# Fitting a minibinder to a Nitrososphaeria cytidine deaminase

The site on this cytidine deaminase from Nitrososphaeria posed a problem of mixed chemistry. Aromatic and aliphatic side chains lay beside charged residues and exposed backbone, so a binder had to cover greasy patches while supplying partners for the polar groups it shielded from water. All structures and binding effects reported here were predicted, and none was measured.

Target sequence: MNLLIEAASRSLEKAYNPYSGLSVGCALKTSSGKIYDGVNIENSVFGLTMCAERVAVFKAVSEGNVDIEQIALVASTGKPVYPCGACRQVLFEFNPNTKIHLSNGKTLVLMEILPFAFSRDALS

Starting minibinder, 77 residues: GIQDLIDALRKKANKGDYVNYTLPGAEIMDYFRVNGPSKKEVEKALKALKDLQEEYGPDSETERHIFIAEKMLEKLN

Predicted complex (target, then binder):
Amino acid sequence: MNLLIEAASRSLEKAYNPYSGLSVGCALKTSSGKIYDGVNIENSVFGLTMCAERVAVFKAVSEGNVDIEQIALVASTGKPVYPCGACRQVLFEFNPNTKIHLSNGKTLVLMEILPFAFSRDALS
Amino acid sequence: GIQDLIDALRKKANKGDYVNYTLPGAEIMDYFRVNGPSKKEVEKALKALKDLQEEYGPDSETERHIFIAEKMLEKLN
């Protein structure tokens, strides 16, 4: 049993999803052992919607914890979902080797699903 | 137009620029919010989004855009 999947699942009811009806939950673990959850927060301007993954990352970073190690991601459909593309880039900023646990028991490494990531070196 | 946004979505996806194609998906949904959805346009967008998920697997944002588009179709009768 993956405890991050359980934490992500427990977070689902907190999602703000009036436009899609879809809830996504994320639980993030730092290498120092801290856990942060996040849920999707929809907006009537759809481009302003905040994904569960980003909410979890921003909670951790705003507390000074940038050592992101793993995330778990679950959807209210019960089917596994990958992180959205924007969130893959957000995670890459902090750890290209982030482990991503899906609800079907599969674990991916971020770099395996983000072939054209931008790094700090690419911005010069 | 809506076709330009769909074309941009597909073009970025074909290049393997996964990060950027999620943004055009949100732009498609905002187009419908600003301009009002038509059945024909929503059907085009929905097909494009489902095709991407078939090719690349489901992701949290594309899945959400599909759910929104399906709700729009229901309201359009």

Every replacement was made in the binder, on the best design so far, called the incumbent. Residues in three-letter form belong to the target unless marked as the binder's.

## Design 1

Aspartate 30 went to arginine in helix 2, with isoleucine 68 to methionine and lysine 71 to glutamate in helix 4. The aspartate had hydrogen-bonded to the backbone of target Phe46 and Gly47, the isoleucine had touched Tyr19, Ser20 and Phe46, and the lysine had met Ser20.

Per the model, these replacements probably lowered affinity sharply. The binder could not be placed reliably. Lost backbone bonding was a plausible cause, though inseparable from the helix 4 changes.

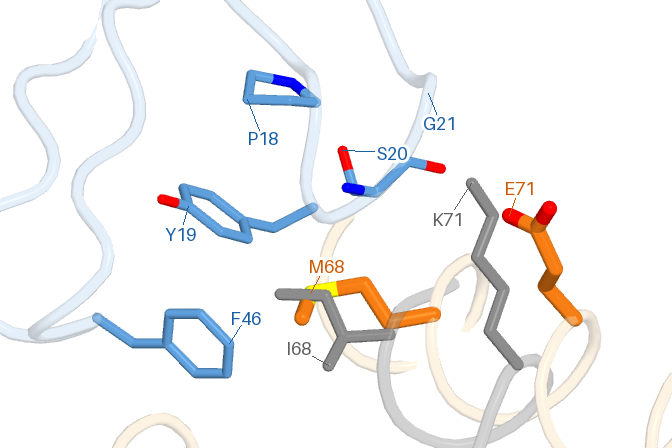
Isoleucine 68 to methionine and lysine 71 to glutamate near target Tyr19, Ser20 and Phe46, with old side chains gray, new ones orange and target residues blue. Dashes in these pictures mark polar contacts in a single prediction; the description keeps to bonds found in a majority of the models.

## Design 2

Lysine 15 went to valine in helix 1, and aspartate 30 to leucine. The lysine had grazed target Phe116; the aspartate, besides its hydrogen bonds, had rested against Val45 and Phe46.

I'd call this pair a predicted loser for binding. No dependable arrangement emerged. Leucine resembles aspartate in shape but lacks its oxygens, suggesting that polarity mattered here.

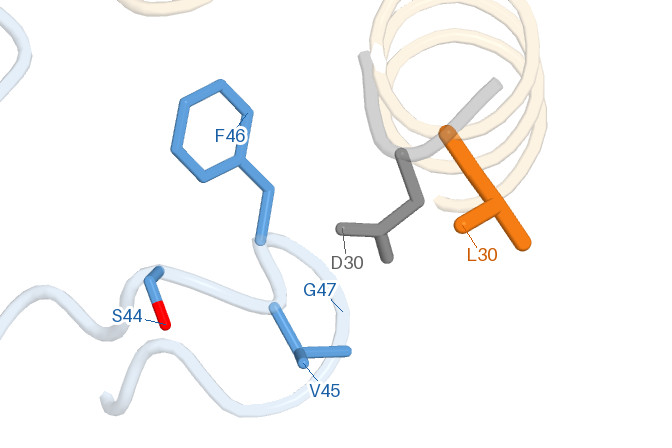
Aspartate 30 to leucine beside target Val45, Phe46 and Gly47.

## Design 3

Tyrosine 18 went to proline at the start of helix 2, and glutamate 55 to lysine in helix 3. The tyrosine had touched target Gly85 and hydrogen-bonded to Arg88; the glutamate had no lasting contact.

For this variant, predicted affinity improved, and it became the incumbent. The proline lay against Arg88, Leu114 and Pro115, while the lysine stayed unengaged. Binder Asp17 gained Phe116, and binder Ile68 lost Tyr19. Proline suits a helix's first turn and may have steadied it, although the charge reversal could also have contributed.

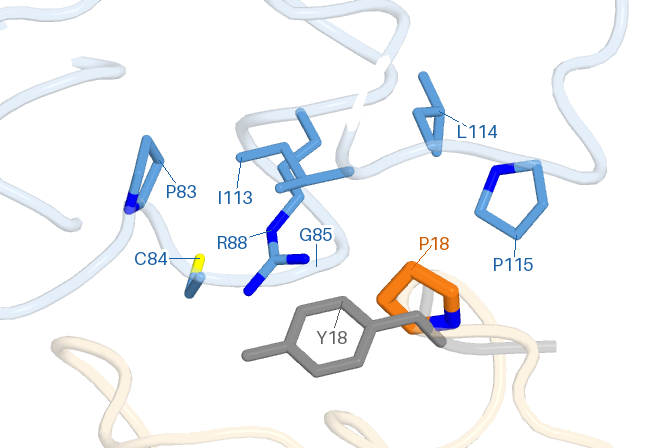
Tyrosine 18 to proline near target Arg88, Leu114 and Pro115.

## Design 4

Alanine 26 went to lysine in helix 2, and arginine 64 to asparagine in helix 4. The alanine had brushed target Phe46 and Gly47. The arginine had touched Ser20 and Leu22, formed a salt bridge with Glu42 and hydrogen-bonded to Thr49.

Per the model, the pair probably weakened binding greatly, leaving the complex uncertain. Short, neutral asparagine cannot make that salt bridge, and lysine may have been crowded.

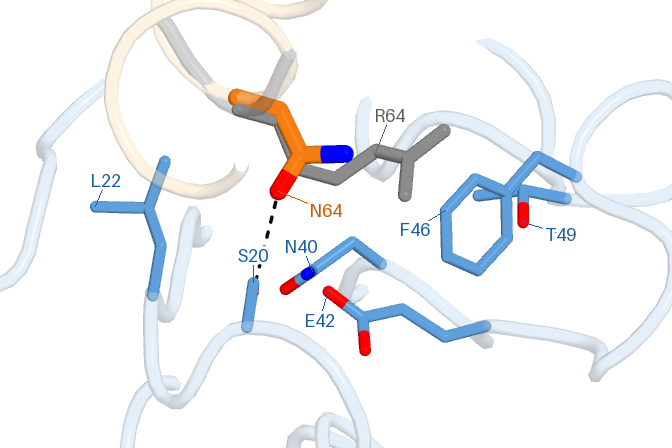
Arginine 64 to asparagine near target Leu22, Glu42 and Thr49.

## Design 5

Aspartate 17 went to phenylalanine in a loop, methionine 29 to isoleucine in helix 2, and phenylalanine 67 to glutamate in helix 4. The aspartate had met target Phe116, the methionine Phe46, and the phenylalanine Ser20, Leu22 and Thr77.

For this variant, computed affinity declined steeply. No trustworthy placement was found. A charge beside greasy Leu22 was one likely cost, and altered packing against Phe46 another.

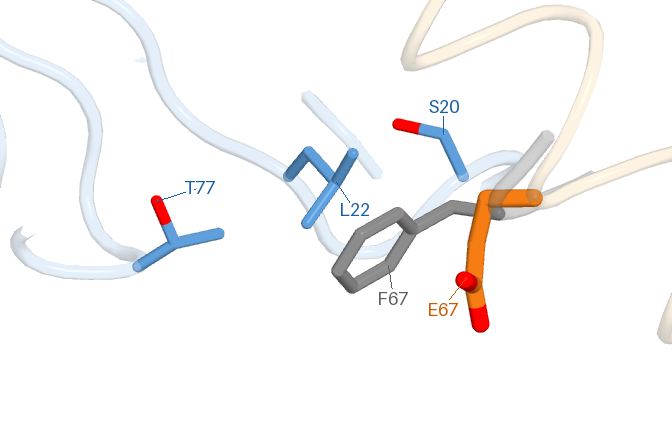
Phenylalanine 67 to glutamate beside target Ser20, Leu22 and Thr77.

## Design 6

Aspartate 30 went to alanine, and proline 58 to isoleucine in the loop before helix 4. The aspartate had held the backbone of target Phe46 and Gly47, and the proline had bonded backbone to backbone with Tyr82.

I'd call the pair a loser for modelled binding. Isoleucine kept the Tyr82 bond, but alanine made no lasting contact, pointing to the missing aspartate as the likelier cause.

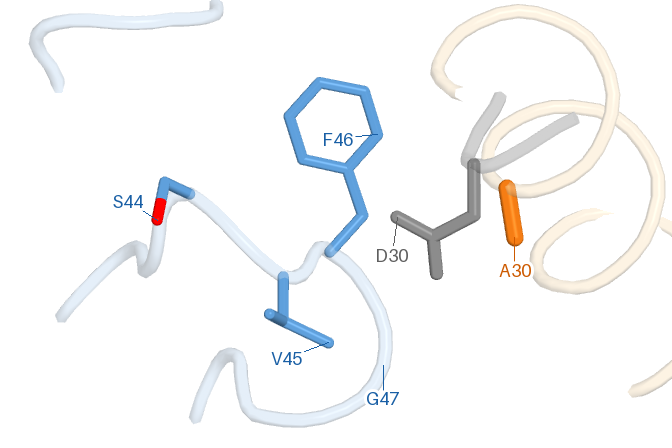
Aspartate 30 to alanine beside target Val45, Phe46 and Gly47.

## Design 7

Methionine 29 went to alanine, and proline 58 to leucine. The methionine had leaned on target Phe46, and the proline's backbone had bonded to Tyr82.

Per the model, these replacements probably cut affinity severely. The binding geometry was unresolved. Alanine may have uncovered Phe46, while removing proline may have loosened the loop.

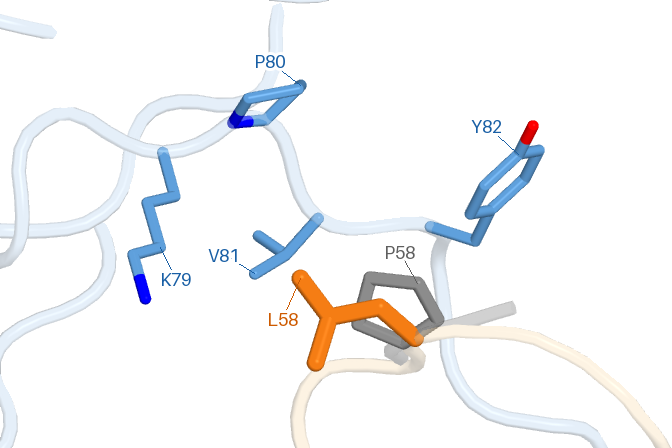
Proline 58 to leucine near target Pro80, Val81 and Tyr82.

## Design 8

Glycine 16 went to tyrosine and aspartate 59 to valine, both in loops. The glycine had skimmed target Pro115 and Phe116; the aspartate had rested on Tyr82 and Cys84.

For this variant, expected affinity declined, with no reliable complex to inspect. Aspartate often caps the start of a helix and glycine permits tight turns, so either replacement could have distorted the binder.

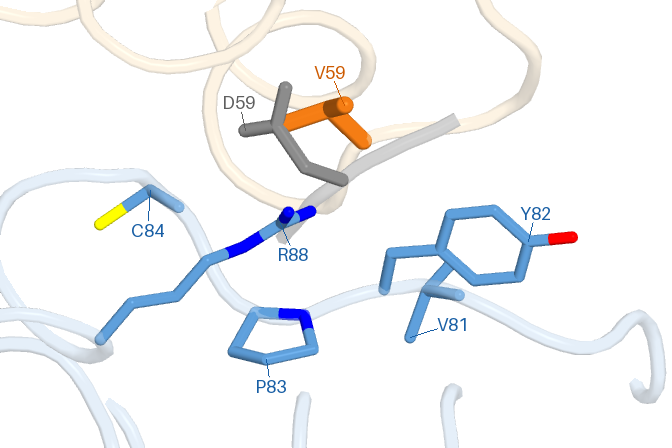
Aspartate 59 to valine near target Tyr82, Cys84 and Arg88.

## Design 9

In helix 4, serine 60 went to threonine and glutamate 63 to isoleucine. The serine had touched target Val24 and hydrogen-bonded to Glu53 and the backbone of Tyr82 and Cys84. The glutamate had lain against Leu22.

I'd call this pair a predicted winner for binding, and it became the incumbent. Threonine preserved serine's bonds, isoleucine kept Leu22, and both reached Val81. Together they apparently added nonpolar packing without sacrificing polar partners.

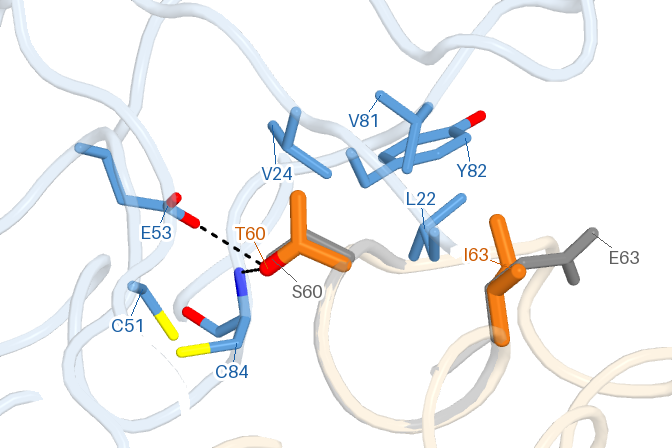
Serine 60 to threonine and glutamate 63 to isoleucine among target Leu22, Val24, Glu53 and Val81.

## Design 10

Methionine 29 went to leucine, aspartate 30 to proline, and threonine 60 to serine. The first two had engaged target Phe46; the threonine had touched Val24 and Val81 while bonding to Glu53.

Per the model, the combination probably lowered affinity drastically. No convincing fit remained. Proline within helix 2 likely disturbed its backbone, besides removing aspartate's hydrogen bonds.

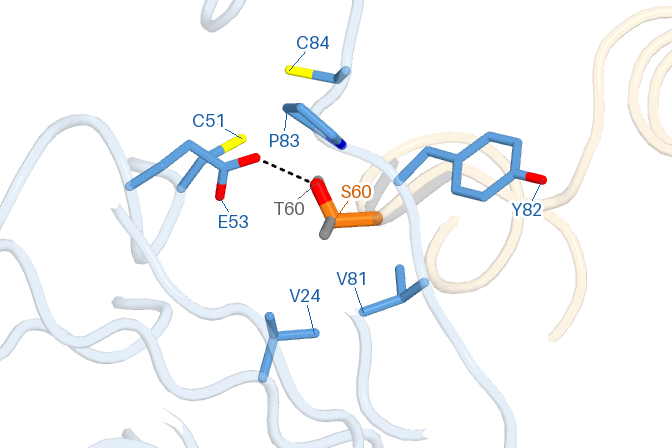
Threonine 60 to serine near target Val24, Glu53 and Val81.

## Design 11

Lysine 12 went to tyrosine in helix 1, leucine 23 to phenylalanine in helix 2, and phenylalanine 67 to leucine. Only the last position had made steady contacts, with target Ser20, Leu22 and Thr77.

For this variant, modelled affinity improved, and all three replacements were carried forward. The new leucine kept only Leu22, the new phenylalanine grazed Ala86, and the tyrosine found no partner. Binder Pro18 lost Leu114. These contacts did not explain the gain.

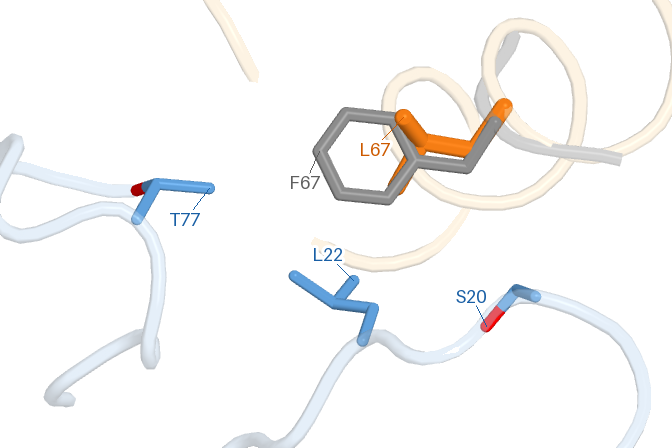
Phenylalanine 67 to leucine beside target Ser20, Leu22 and Thr77.

## Design 12

Alanine 26 went to valine, threonine 60 to serine, and glutamate 61 to tyrosine. The alanine had brushed target Phe46 and Gly47. In helix 4, the threonine had nestled against Val24, Glu53 and Val81, and the glutamate against Cys51 and Cys84.

I'd call this set a loser for predicted binding. Serine kept the hydrogen bonds but lost the packing, tyrosine traded Cys51 for a bond to the Thr49 backbone, and valine added nothing. Binder Leu67 also left Leu22. Looser packing probably outweighed contacts gained elsewhere.

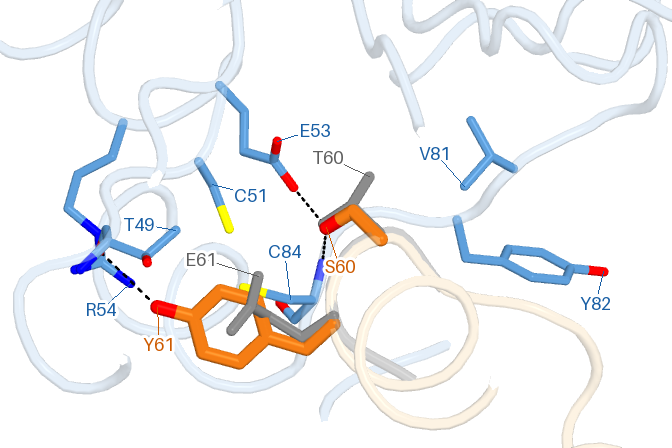
Threonine 60 to serine and glutamate 61 to tyrosine near target Thr49, Cys51, Glu53 and Cys84.

## Design 13

Alanine 26 went to methionine, threonine 60 to tyrosine, and arginine 64 to lysine. The alanine had skimmed target Gly47, the threonine had bonded to Glu53 and Cys84, and the arginine had paired with Glu42.

Per the model, this trio probably reduced affinity greatly. Methionine pressed on Gly47, and tyrosine bonded to Asn40 and Glu42 instead of Glu53 and Cys84. Lysine formed no salt bridge. Binder Ile63 and Leu67 both lost packing, suggesting that the ring displaced helix 4.

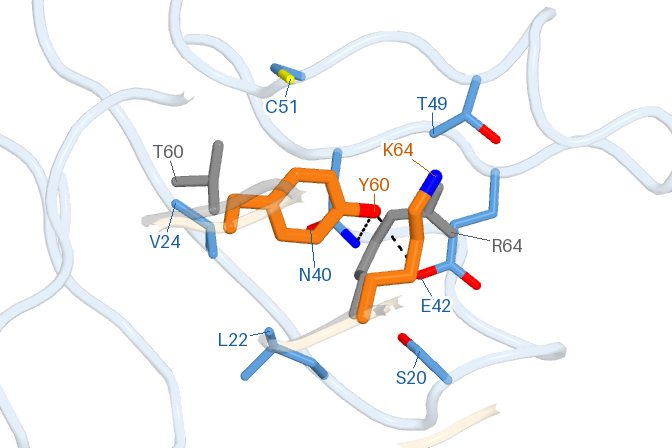
Threonine 60 to tyrosine and arginine 64 to lysine near target Asn40, Glu42 and Thr49.

## Design 14

Arginine 33 went to tyrosine in helix 2, and lysine 71 to histidine. The arginine had hydrogen-bonded to the backbone of target Ser44 and touched Val45; the lysine had met Ser20.

For this variant, computed affinity declined. Tyrosine only brushed Ser44 and Phe46, and histidine had no lasting contact. The rings seemed unable to follow the paths of the flexible chains they replaced.

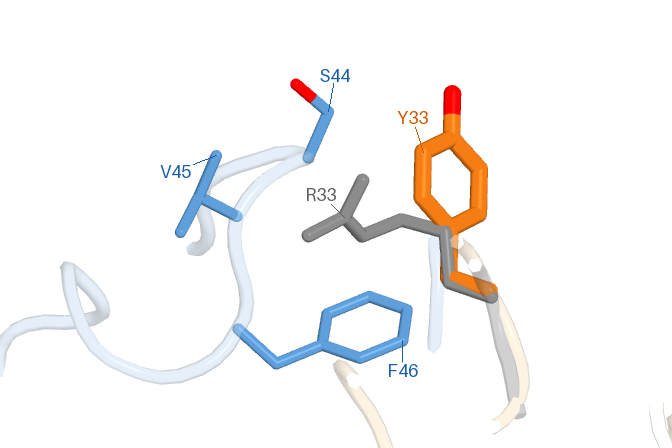
Arginine 33 to tyrosine beside target Ser44, Val45 and Phe46.

## Design 15

Tyrosine 21 went to valine and methionine 29 to tyrosine in helix 2, with isoleucine 63 to threonine. The old tyrosine had grazed target Arg88, the methionine had met Phe46, and the isoleucine had spanned Leu22 and Val81.

I'd call this set a heavy loser for modelled binding. Valine made no steady contact, the new tyrosine kept Phe46, and threonine lost Val81. Binder Thr22 switched its hydrogen bond from Gly85 to Ala86. Reduced nonpolar cover and a shifted helix 2 were both plausible causes.

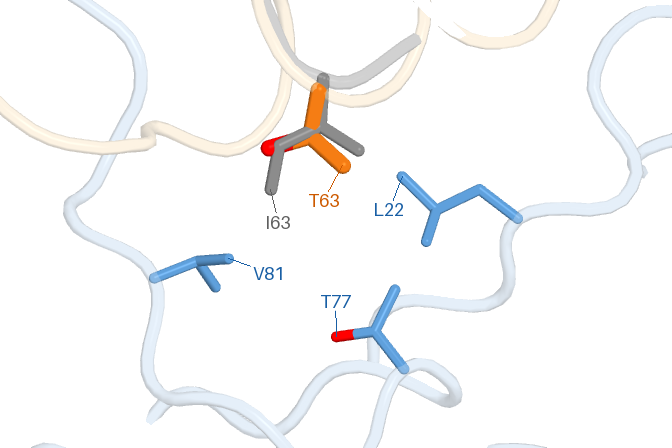
Isoleucine 63 to threonine near target Leu22, Thr77 and Val81.

## Design 16

Lysine 15 went to alanine, and lysine 71 to leucine. The former had skimmed target Phe116, and the latter had rested on Ser20.

Per the model, the pair probably left affinity about the same, so the incumbent stayed. Alanine still skimmed Phe116, and leucine lightly touched Tyr19 and Ser20. Neither positive charge appeared essential.

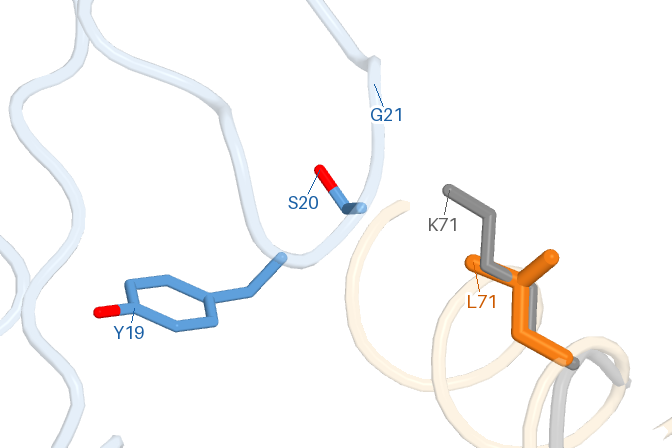
Lysine 71 to leucine beside target Tyr19, Ser20 and Gly21.

## Design 17

Proline 24 went to valine in helix 2, and tyrosine 56 to histidine in helix 3. The proline had no steady partner, and the tyrosine had grazed target Tyr82.

For this variant, predicted affinity improved, giving a new incumbent. Neither position changed its contacts, but binder Thr22 settled against Cys84 and Gly85. Removing an internal proline may have let helix 2 sit better, though histidine's share was unknown.

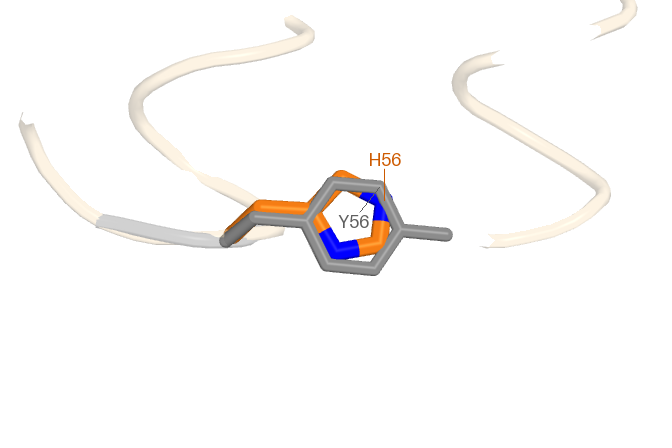
Tyrosine 56 to histidine, with no target residue near enough to draw.

## Design 18

Glycine 57 went to methionine in the loop before helix 4, and lysine 71 to phenylalanine. The glycine had brushed target Tyr82; the lysine had lain against Tyr19 and Ser20.

I'd call the pair an expected loser for binding. Methionine gained firmer contact with Tyr82, but phenylalanine found no partner and binder Thr22 lost its packing against Gly85. The loop may have needed glycine's flexibility, or the contacts lost at position 71 may have mattered.

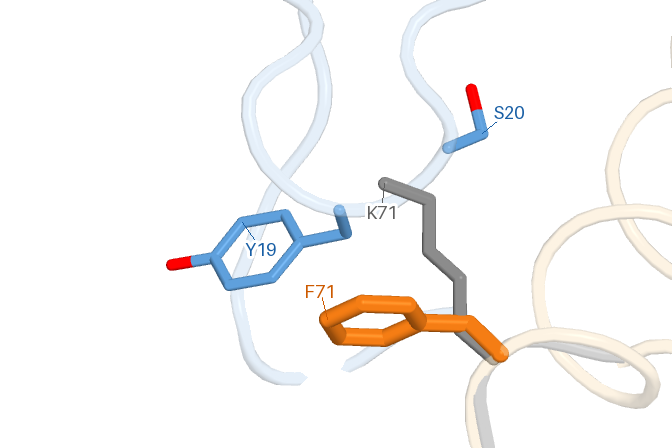
Lysine 71 to phenylalanine beside target Tyr19 and Ser20.

## Design 19

Glycine 16 went to tyrosine, and threonine 60 to tryptophan. The glycine had skimmed target Pro115 and Phe116; the threonine had touched Val24 and Val81 and bonded to Glu53, Tyr82 and Cys84.

Per the model, these replacements probably lowered affinity sharply. Tyrosine bonded to Arg88 and the Ile113 backbone, while tryptophan packed widely but lost the Cys84 bond. Binder Pro18, Thr22 and Glu61 each lost packing, suggesting that the added bulk unseated the surrounding interface.

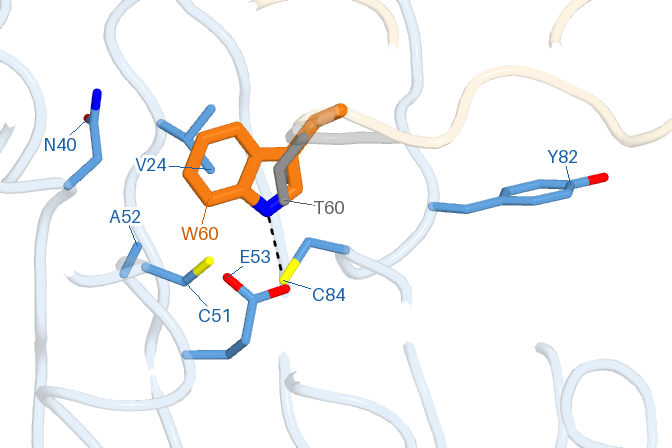
Threonine 60 to tryptophan among target Val24, Asn40, Cys51, Glu53 and Cys84.

## The best design and what the target favored

Design 17 was best overall, with predicted binding far better than the start. It carried lysine 12 to tyrosine, tyrosine 18 to proline, leucine 23 to phenylalanine, proline 24 to valine, glutamate 55 to lysine, tyrosine 56 to histidine, serine 60 to threonine, glutamate 63 to isoleucine and phenylalanine 67 to leucine.

Final sequence: GIQDLIDALRKYANKGDPVNYTFVGAEIMDYFRVNGPSKKEVEKALKALKDLQEKHGPDTETIRHILIAEKMLEKLN

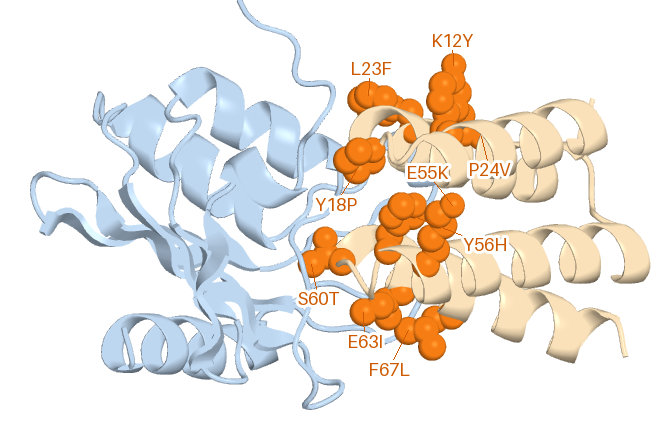
The final complex, with the target pale blue, the binder pale orange and side chains differing from the start as orange spheres.

Because replacements came in groups, individual preferences remained inferences. In binder helix 4, the predictions favored a small hydroxyl-bearing residue at position 60, ideally threonine, bonding to target Glu53 and Cys84. They also favored aliphatic side chains at 63 and 67 against Leu22, with 63 reaching Val81, and arginine at 64 to pair with Glu42.

In binder helix 2, they favored methionine at 29 against target Phe46, with aspartate at 30 and arginine at 33 bonding to the nearby target backbone. Proline suited the helix's start at 18, and threonine at 22 engaged Cys84 and Gly85.

The predictions disfavored designs with large rings at binder position 60, proline inside helix 2, bulky substitutes for the loop glycines, or any tested replacement of binder Met29, Asp30 or Arg64. Overall, they favored modest added packing that left the existing hydrogen bonds at positions 30 and 60 intact.